A single arginine stood among many glutamates and aspartates at this binding site, alongside exposed hydrophobic side chains. The target was a lipocalin-like domain-containing protein from Thalassotalea, possibly one domain of it, and the binder was a 122-residue nanobody.

Target sequence: MGLNKPYNRALLVGDWFSTATNEQGDSLSEFAHLSADGSFEFRFVRQNKAGELIEEAIEYGDWGLVGNVHFTITKSEFIENEHFAADLNDENNYHAYHVTRLDSHVFVYQHVETQEEYVLRRLSPSVGMC

Starting nanobody: QVQLVESGGGSAQPGGSLRLSCAVSGSLDNVKRLGWFRQAPGKQRELVARIVKLIDRANYADSVKGRFTISRDNGWNTVYLQSNSLKPEDSAVYYCNVAEIDEDTLETEDYWGQGTQVTVSS

Predicted starting complex, target first:
């Protein structure tokens, strides 16, 4: 079975995002910064229809890619101006995903336990045209 | 508005365990955090454990890390606190808490259960 398609770790390095709308019409956004040194910062943002910030959480930790498996270890969080060290004995701070697509624009991965699929797009800086 | 009903408090020996439950009813649309606080006589109410709903992550006070575990059911209708390796200093009234955002004012409002007493013998 050819299940272990290797993916290029260097393509994961950088900035990624996704956004969705919940049933109330609020936007739910994720911004992922994956560093070459194997650290990450994930920012989760909820905004109302008017674009006002309702809540935000930032996770910090370690990431990797081995073959087609992407993994994360959350080591701390920043929530409402407070830092929290993660309990590294809590299995909910450890996640593994099967990568199903990775190119210069799109990163698609699926959680190995829950089978939930995630789609991130590479975040590009805005370029002024004025 | 959410309504919160705690259960599972009681007495324990040092090193013992208790499992606290909080039944959560009402709309969860504006809920940001669900968790447990405690208050001993003459002390301020303090965080024990919470789940940040946006990211489904638990945070713990340092004094309970490795001994207490917060969890929830799939529908967020019940939040649990498994309290292991209990010490006399864990004796307090334990309160279920839900923090909600008011989308009109952008203020966070805390809602509290009635509290359940946990007493650990010295």
């Amino acid at each position: 079975m050819g299940l272990n398609k290797p993916y290029n770790r260097a393509l994961l390095v950088g900035d990624w995002f996704s956004t969705a709308t919940n049933e109330q019409g609020d936007s739910l956004s994720e911004f992922a910064h994956l560093s070459a040194d194997g650290s990450f910062e994930f920012r989760f943002v909820r905004q109302n229809k008017a674009g006002e910030l309702i809540e935000e959480a930032i996770e910090y930790g370690d990431w990797g890619l081995v073959g087609n498996v992407h993994f994360t270890i959350t080591k701390s969080e920043f929530i409402e101006n407070e830092h929290f060290a993660a309990d590294l004995n809590d299995e909910n701070n450890y996640h593994a995903y099967h990568v199903t697509r990775l190119d210069s624009h799109v990163f698609v991965y699926q959680h190995v336990e829950t089978q939930e699929e995630y789609v991130l797009r590479r975040l590009s800086p805005s370029v002024g045209m004025c | 508005q959410v309504q919160l009903v705690e259960s599972g408090g009681g007495s324990a020996q040092p090193g013992g365990s208790l499992r606290l439950s909080c039944a959560v009813s009402g709309s969860l649309d504006n809920v940001k955090r669900l968790g447990w606080f405690r208050q001993a006589p003459g002390k301020q109410r303090e965080l024990v454990a919470r789940i940040v709903k946006l990211i489904d992550r638990a945070n713990y006070a340092d004094s309970v890390k490795g001994r207490f575990t917060i969890s929830r059911d799939n529908g967020w209708n019940t939040v649990y606190l498994q309290s292991n390796s209990l010490k006399p200093e864990d004796s307090a009234v334990y309160y279920c808490n839900v923090a909600e955002i008011d989308e009109d004012t952008l203020e966070t409002e805390d809602y509290w259960g009635q509290g359940t007493q946990v007493t650990v013998s010295s």

Every structure and binding effect described here was computed, not measured. Residues were numbered sequentially along each chain, without an antibody numbering scheme. All substitutions were in the binder, and each mutant was compared with the baseline, the best design up to that point.

## Mutant 1: positions 33 and 101

The first mutant combined R to S at position 33, in CDR1, with I to A at position 101, in CDR3. R33 had formed a salt bridge with target E80, and I101 had packed against target I54.

Predicted binding was essentially unchanged, and the baseline stayed. S33 had no steady contact, and A101 only grazed target I54. A new backbone hydrogen bond from binder V31 to the lone arginine, target R46, may have offset the losses.

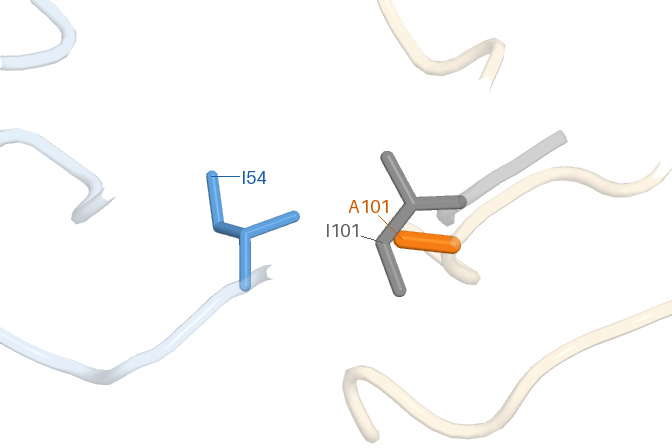
I to A at position 101 beside target I54, with the old side chain gray, the new one orange and target residues blue. Here and below, any dashes link polar atoms that lie close in one sampled model; a bond that most other predictions lack is treated as absent in the text.

## Mutant 2: positions 101 and 106

Two CDR3 substitutions came together, I to V at position 101 and L to P at position 106. The old residues had rested against target I54 and E52, respectively.

This mutant was a poorer predicted binder and was dropped. V101 still packed on target I54, but P106 merely brushed target E52, L53 and I54. Proline may have constrained the loop, although neither substitution was tested alone.

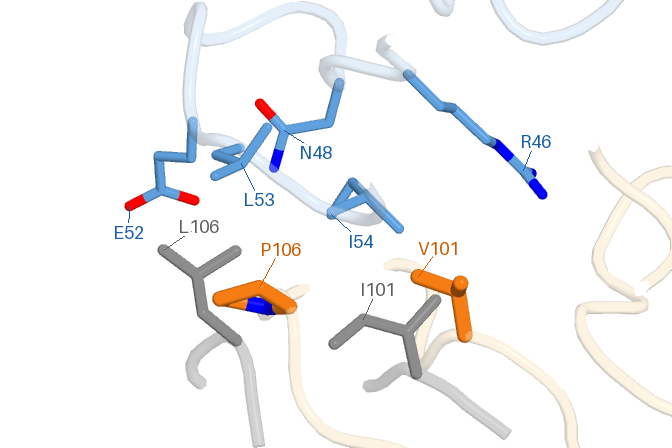
L to P at position 106 and I to V at position 101, near target E52, L53 and I54.

## Mutant 3: position 106

L to R at position 106 replaced the leucine lying against target E52.

The substitution was predicted to diminish binding and was not kept. R106 made only glancing contact with target E52 and L53, and binder N30 lost its hydrogen bond to target Q24. No salt bridge formed, suggesting that the neighboring glutamate offered a packing surface more than a charge partner.

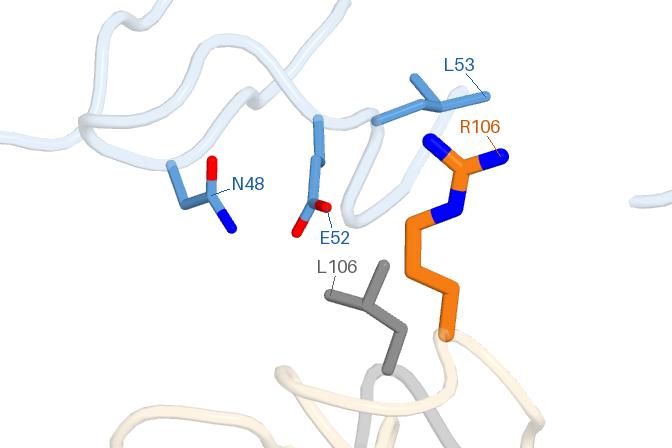
L to R at position 106, with target N48, E52 and L53.

## Mutant 4: position 29

D to M at position 29 altered a CDR1 residue that packed on target Q24 and hydrogen-bonded through its backbone to target R46.

The mutant scored level with the baseline, which was retained. M29 preserved both contacts, probably because neither required an acidic side chain.

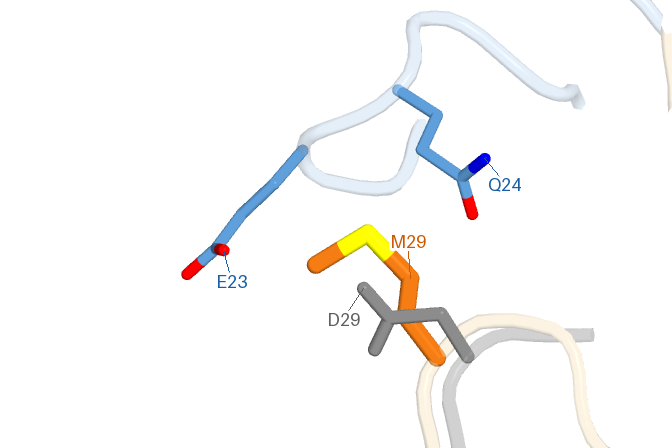
D to M at position 29, with target E23 and Q24.

## Mutant 5: position 57

In CDR2, R to K at position 57 kept the positive charge. The arginine had formed a salt bridge with target E59, packed on target E77, and hydrogen-bonded to target T74 and the backbone of target N92.

The mutant was expected to be a stronger binder and became the baseline. K57 kept the salt bridge and packed on target N92 and N93, while binder D56 gained two hydrogen bonds to that N92, one through the backbone. The slimmer lysine may have let its neighbor settle against the target.

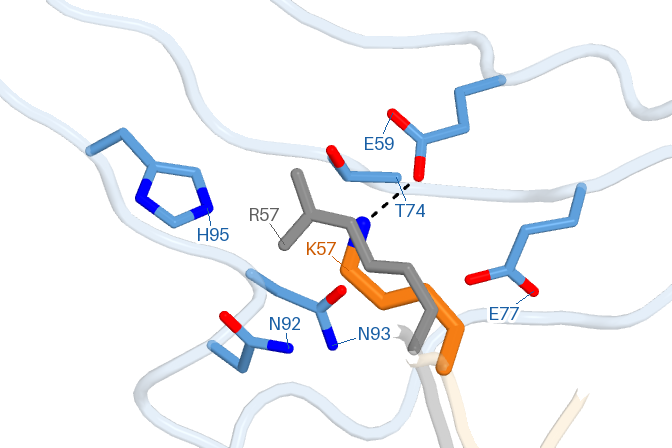
R to K at position 57, among target E59, T74, E77, N92 and N93.

## Mutant 6: positions 32 and 106

K to N at position 32 was paired with L to W at position 106. K32, in CDR1, had packed on target E55 and formed a salt bridge with target E80, while L106 had touched target E52.

The pair scored far below the baseline and was discarded. The complex could not be modelled reliably, so new contacts were unknown. The lost charge, the bulky tryptophan or both could have been responsible.

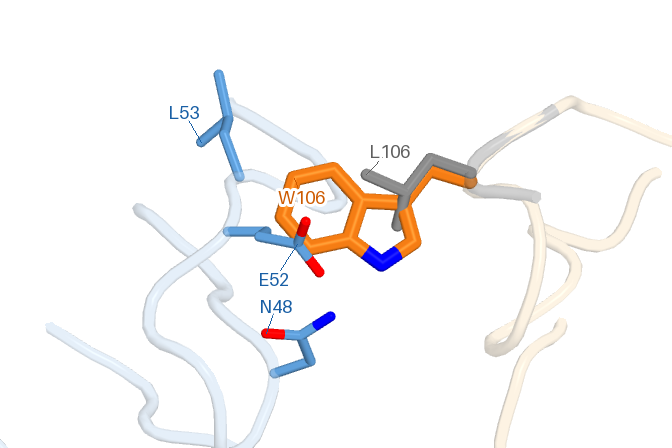
L to W at position 106, laid onto the earlier design's pose near target N48, E52 and L53.

## Mutant 7: positions 29 and 106

This mutant carried D to E at position 29 and L to F at position 106. D29 had contacted target Q24 and R46, and L106 had packed on target E52.

It was a much poorer predicted binder, so neither substitution was kept. E29 preserved the old contacts but brought its negative charge near target E23, and F106 only skimmed target N48 and E52. Repulsion and looser packing were both plausible causes.

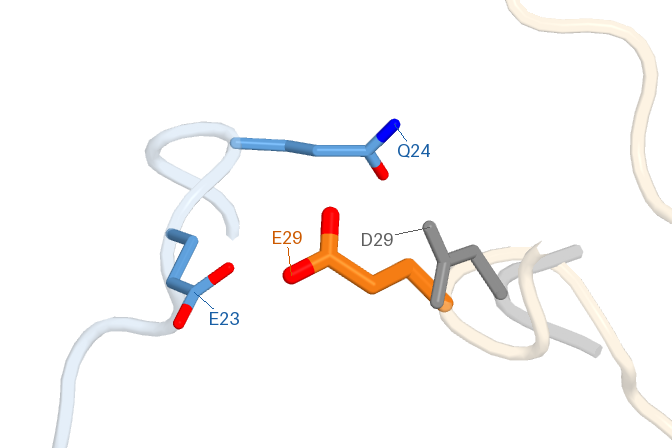
D to E at position 29, beside target E23 and Q24.

## Mutant 8: position 30

N to Y at position 30 replaced a CDR1 residue that hydrogen-bonded to target Q24.

No clear change in binding was predicted, and the baseline stood. Y30 packed on target Q24 and R46, and binder D29 gained a hydrogen bond to that glutamine. However, binder E103 lost its salt bridge with target R46, and binder D56 lost a hydrogen bond to target N92. The gains and losses apparently cancelled.

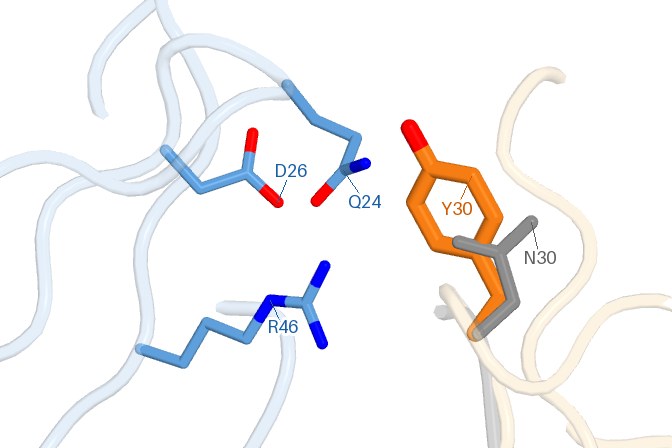
N to Y at position 30, with target Q24, D26 and R46.

## Mutant 9: positions 57 and 106

K to R at position 57 accompanied L to S at position 106. K57 had paired with target E59 and packed on target N92 and N93, and L106 had leaned on target E52.

The result was expected to be a weaker binder and was set aside. R57 formed salt bridges with target E59 and E77, but binder D56 lost its hydrogen bonds to target N92, and S106 hardly reached target E52. This fitted the earlier preference for lysine, though the serine may also have contributed.

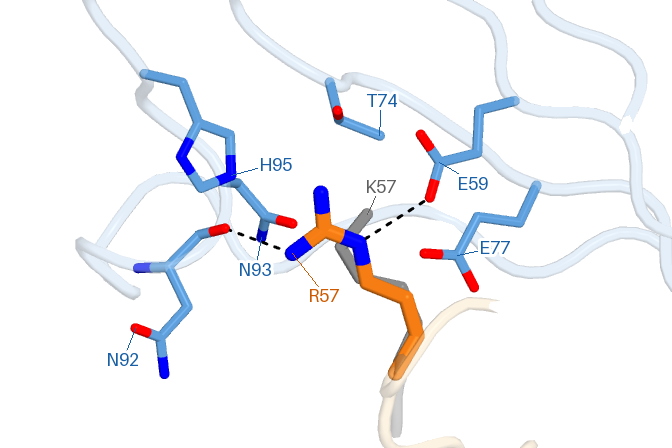
K to R at position 57, among target E59, E77, N92 and H95.

## Mutant 10: positions 55 and 103

I to T at position 55, in CDR2, came with E to Y at position 103, in CDR3. I55 had packed on target F44, A57 and E59. E103 had formed a salt bridge with target R46 and touched target I54, but sat near the like-charged target D26.

Together they were predicted to boost binding greatly, and both entered the baseline. T55 still packed on target F44 and E59 and added a hydrogen bond to target E77. Y103 hydrogen-bonded to target D26 and R46 and packed on target D26, N48 and I54. Binder R33 also gained a salt bridge with target E55. Each new residue offered a hydroxyl to a carboxylate, and tyrosine removed a repulsion, but this mutant could not apportion the credit.

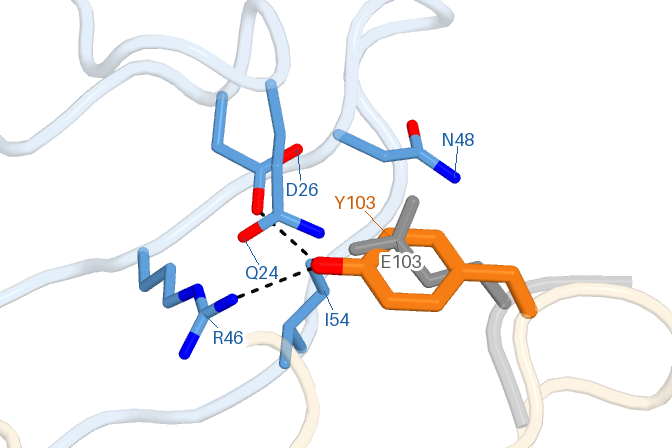
E to Y at position 103, with target D26, R46, N48 and I54.

## Mutant 11: position 110

D to H at position 110 changed a CDR3 residue with no steady target contact.

The mutant was a better predicted binder and became the baseline. H110 made no steady contact either, so contacts did not explain the gain. Removing a negative charge may have helped against so acidic a site.

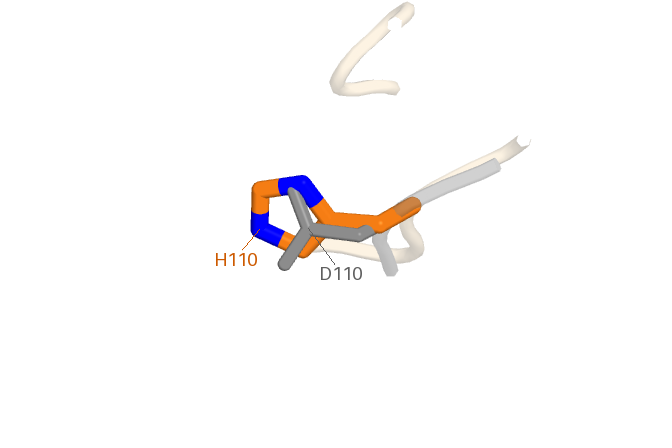
D to H at position 110, with no target residue close enough to be drawn.

## Mutant 12: position 106

L to F at position 106 was now tried alone, again replacing the leucine against target E52.

It was predicted to diminish binding sharply and was dropped. No trustworthy arrangement of the complex emerged. All three mutants with an aromatic residue here had fared badly, suggesting that a large ring fitted poorly.

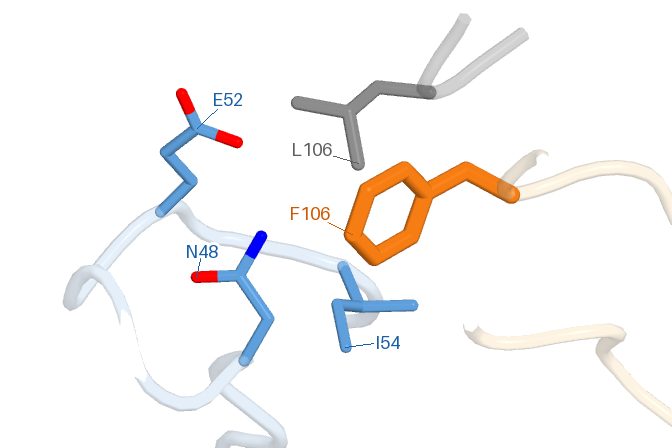
L to F at position 106, near target N48, E52 and I54.

## Mutant 13: position 56

D to W at position 56 replaced a CDR2 residue whose backbone hydrogen-bonded to target N92.

The mutant was an equally good predicted binder, near enough, and the baseline was unchanged. W56 kept that bond and added no contact of its own. As at position 29, a backbone interaction seemed to tolerate a very different side chain.

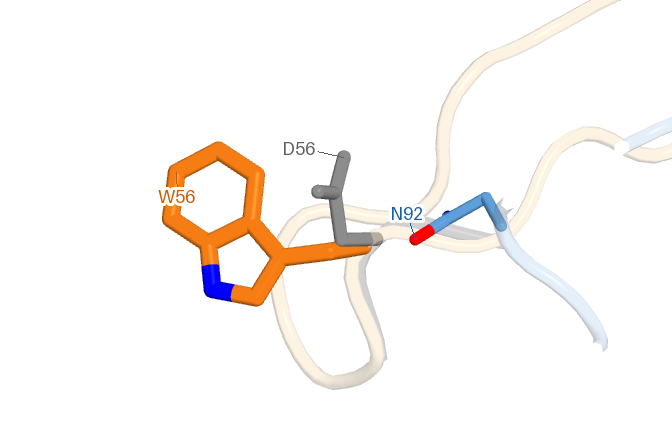
D to W at position 56, beside target N92.

## Mutant 14: position 54

L to N at position 54 altered the CDR2 leucine packed against target F44, V45, R46 and E55.

This mutant scored far below the baseline and was not kept. Its placement on the target was too uncertain to read contacts from. Asparagine is close to leucine in size but polar, so it probably suited this largely nonpolar contact poorly.

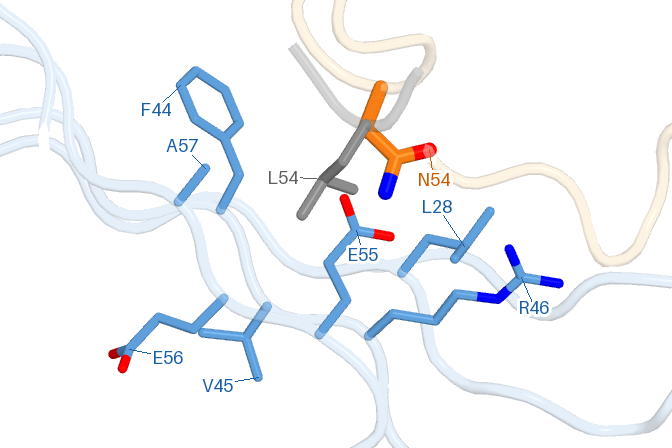
L to N at position 54, among target L28, F44, V45, R46 and E55.

## Mutant 15: position 55

T to I at position 55 restored the original residue. T55 had packed on target F44, E59 and E77 and hydrogen-bonded to the last of these.

The mutant was expected to be a much weaker binder, so threonine stayed. I55 packed on target F44 and A57 but could not hydrogen-bond to target E77, and binder R33 lost its salt bridge with target E55. This isolated the value of threonine in this baseline, probably through its hydroxyl.

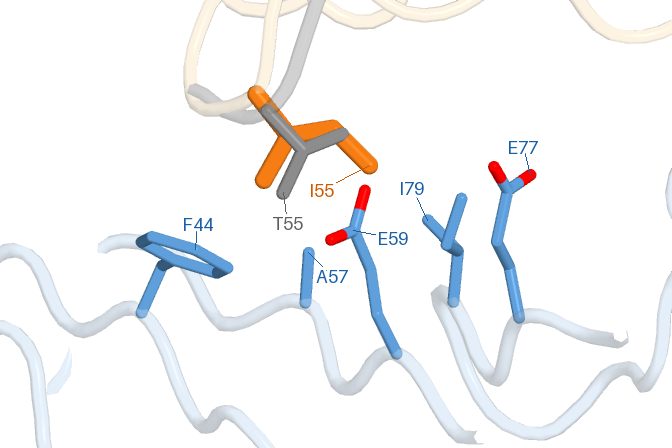
T to I at position 55, with target F44, A57, E59 and E77.

## Mutant 16: position 59

N to S at position 59 shortened a CDR2 residue that hydrogen-bonded to target E77 and packed on target F84.

A far poorer predicted binder resulted, and it was discarded. The modelling gave no dependable binding geometry. Serine may have been too short to serve both partners.

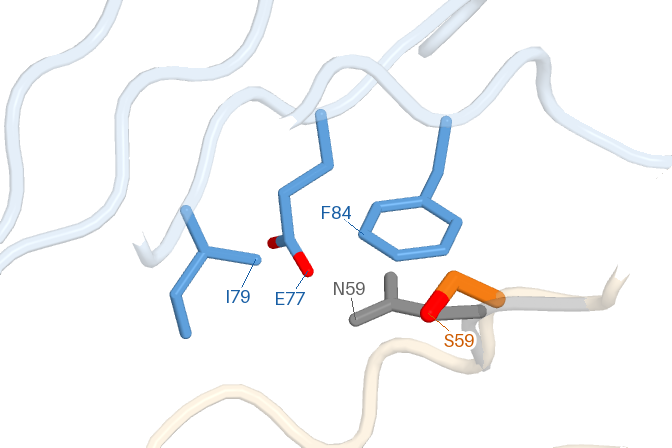
N to S at position 59, laid onto the earlier design's pose near target E77, I79 and F84.

## Mutant 17: position 54

L to W at position 54 enlarged the residue lying on target F44, V45, R46 and E55.

The substitution was predicted to diminish binding severely and was not adopted. W54 kept those contacts and reached target L28, but binder D29 lost its hold on target Q24 and R46. The larger ring may have displaced CDR1. With the asparagine result, this suggested that both size and hydrophobicity mattered.

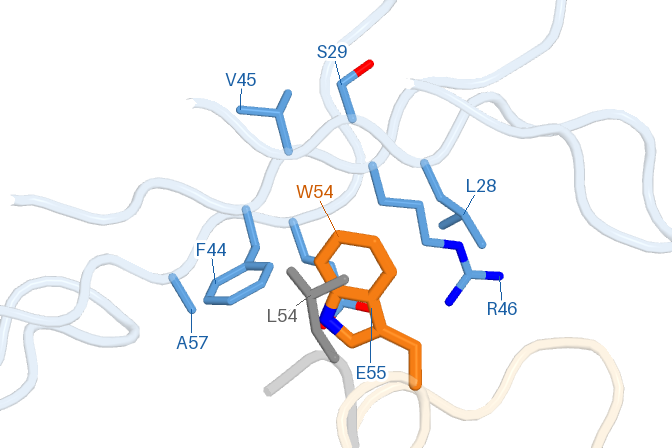
L to W at position 54, among target L28, F44, V45, R46 and E55.

## Mutant 18: position 106

L to V at position 106 trimmed the side chain resting on target E52.

The mutant scored about even with the baseline, so leucine remained. V106 still packed on target E52, suggesting that a modest branched aliphatic side chain was sufficient.

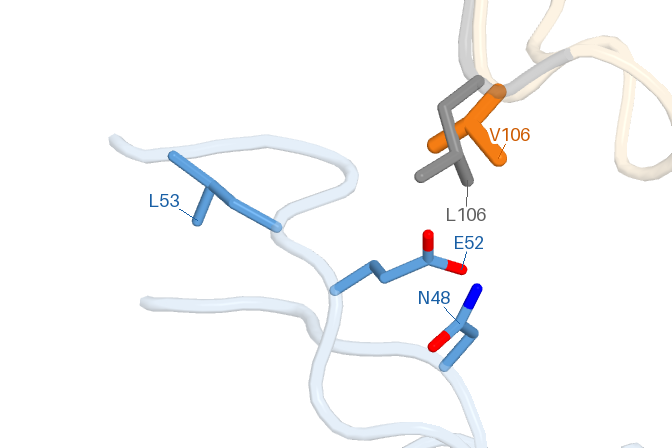
L to V at position 106, with target N48, E52 and L53.

## What the predictions favored

The best design was mutant 11, a far better predicted binder than the start, with a confidently modelled interface. It carried I to T at position 55, R to K at position 57, E to Y at position 103 and D to H at position 110.

Final nanobody: QVQLVESGGGSAQPGGSLRLSCAVSGSLDNVKRLGWFRQAPGKQRELVARIVKLTDKANYADSVKGRFTISRDNGWNTVYLQSNSLKPEDSAVYYCNVAEIDYDTLETEHYWGQGTQVTVSS

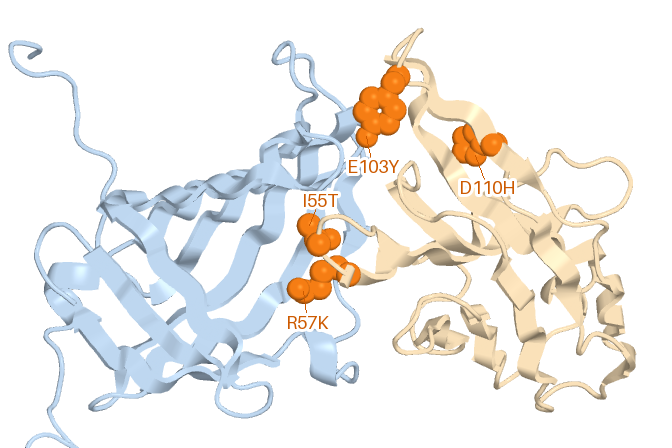
The whole final complex, with the target pale blue, the binder pale orange and side chains that differ from the start as orange spheres.

The predictions favored an interface anchored by CDR2. It needed a medium-sized hydrophobic residue, L54, against target F44 and V45, and hydrogen-bond donors, T55 and N59, facing target E77. Lysine was preferred to arginine at position 57, opposite target E59. Binder K32, R33 and R50 met target E55 and E80 with positive charge, although R33 was replaced in one mutant without net cost.

In CDR3, the predictions favored leucine or valine at position 106 and histidine over aspartate at position 110. Y103 bridged target D26 and R46, though it was never tested alone. Positions 29, 30 and 56 each tolerated a very different side chain.

The choices to avoid were asparagine or tryptophan at position 54, isoleucine at 55, serine at 59, and aromatic residues or arginine at 106. Less certainly, the predictions also discouraged placing acidic side chains close to the target's own.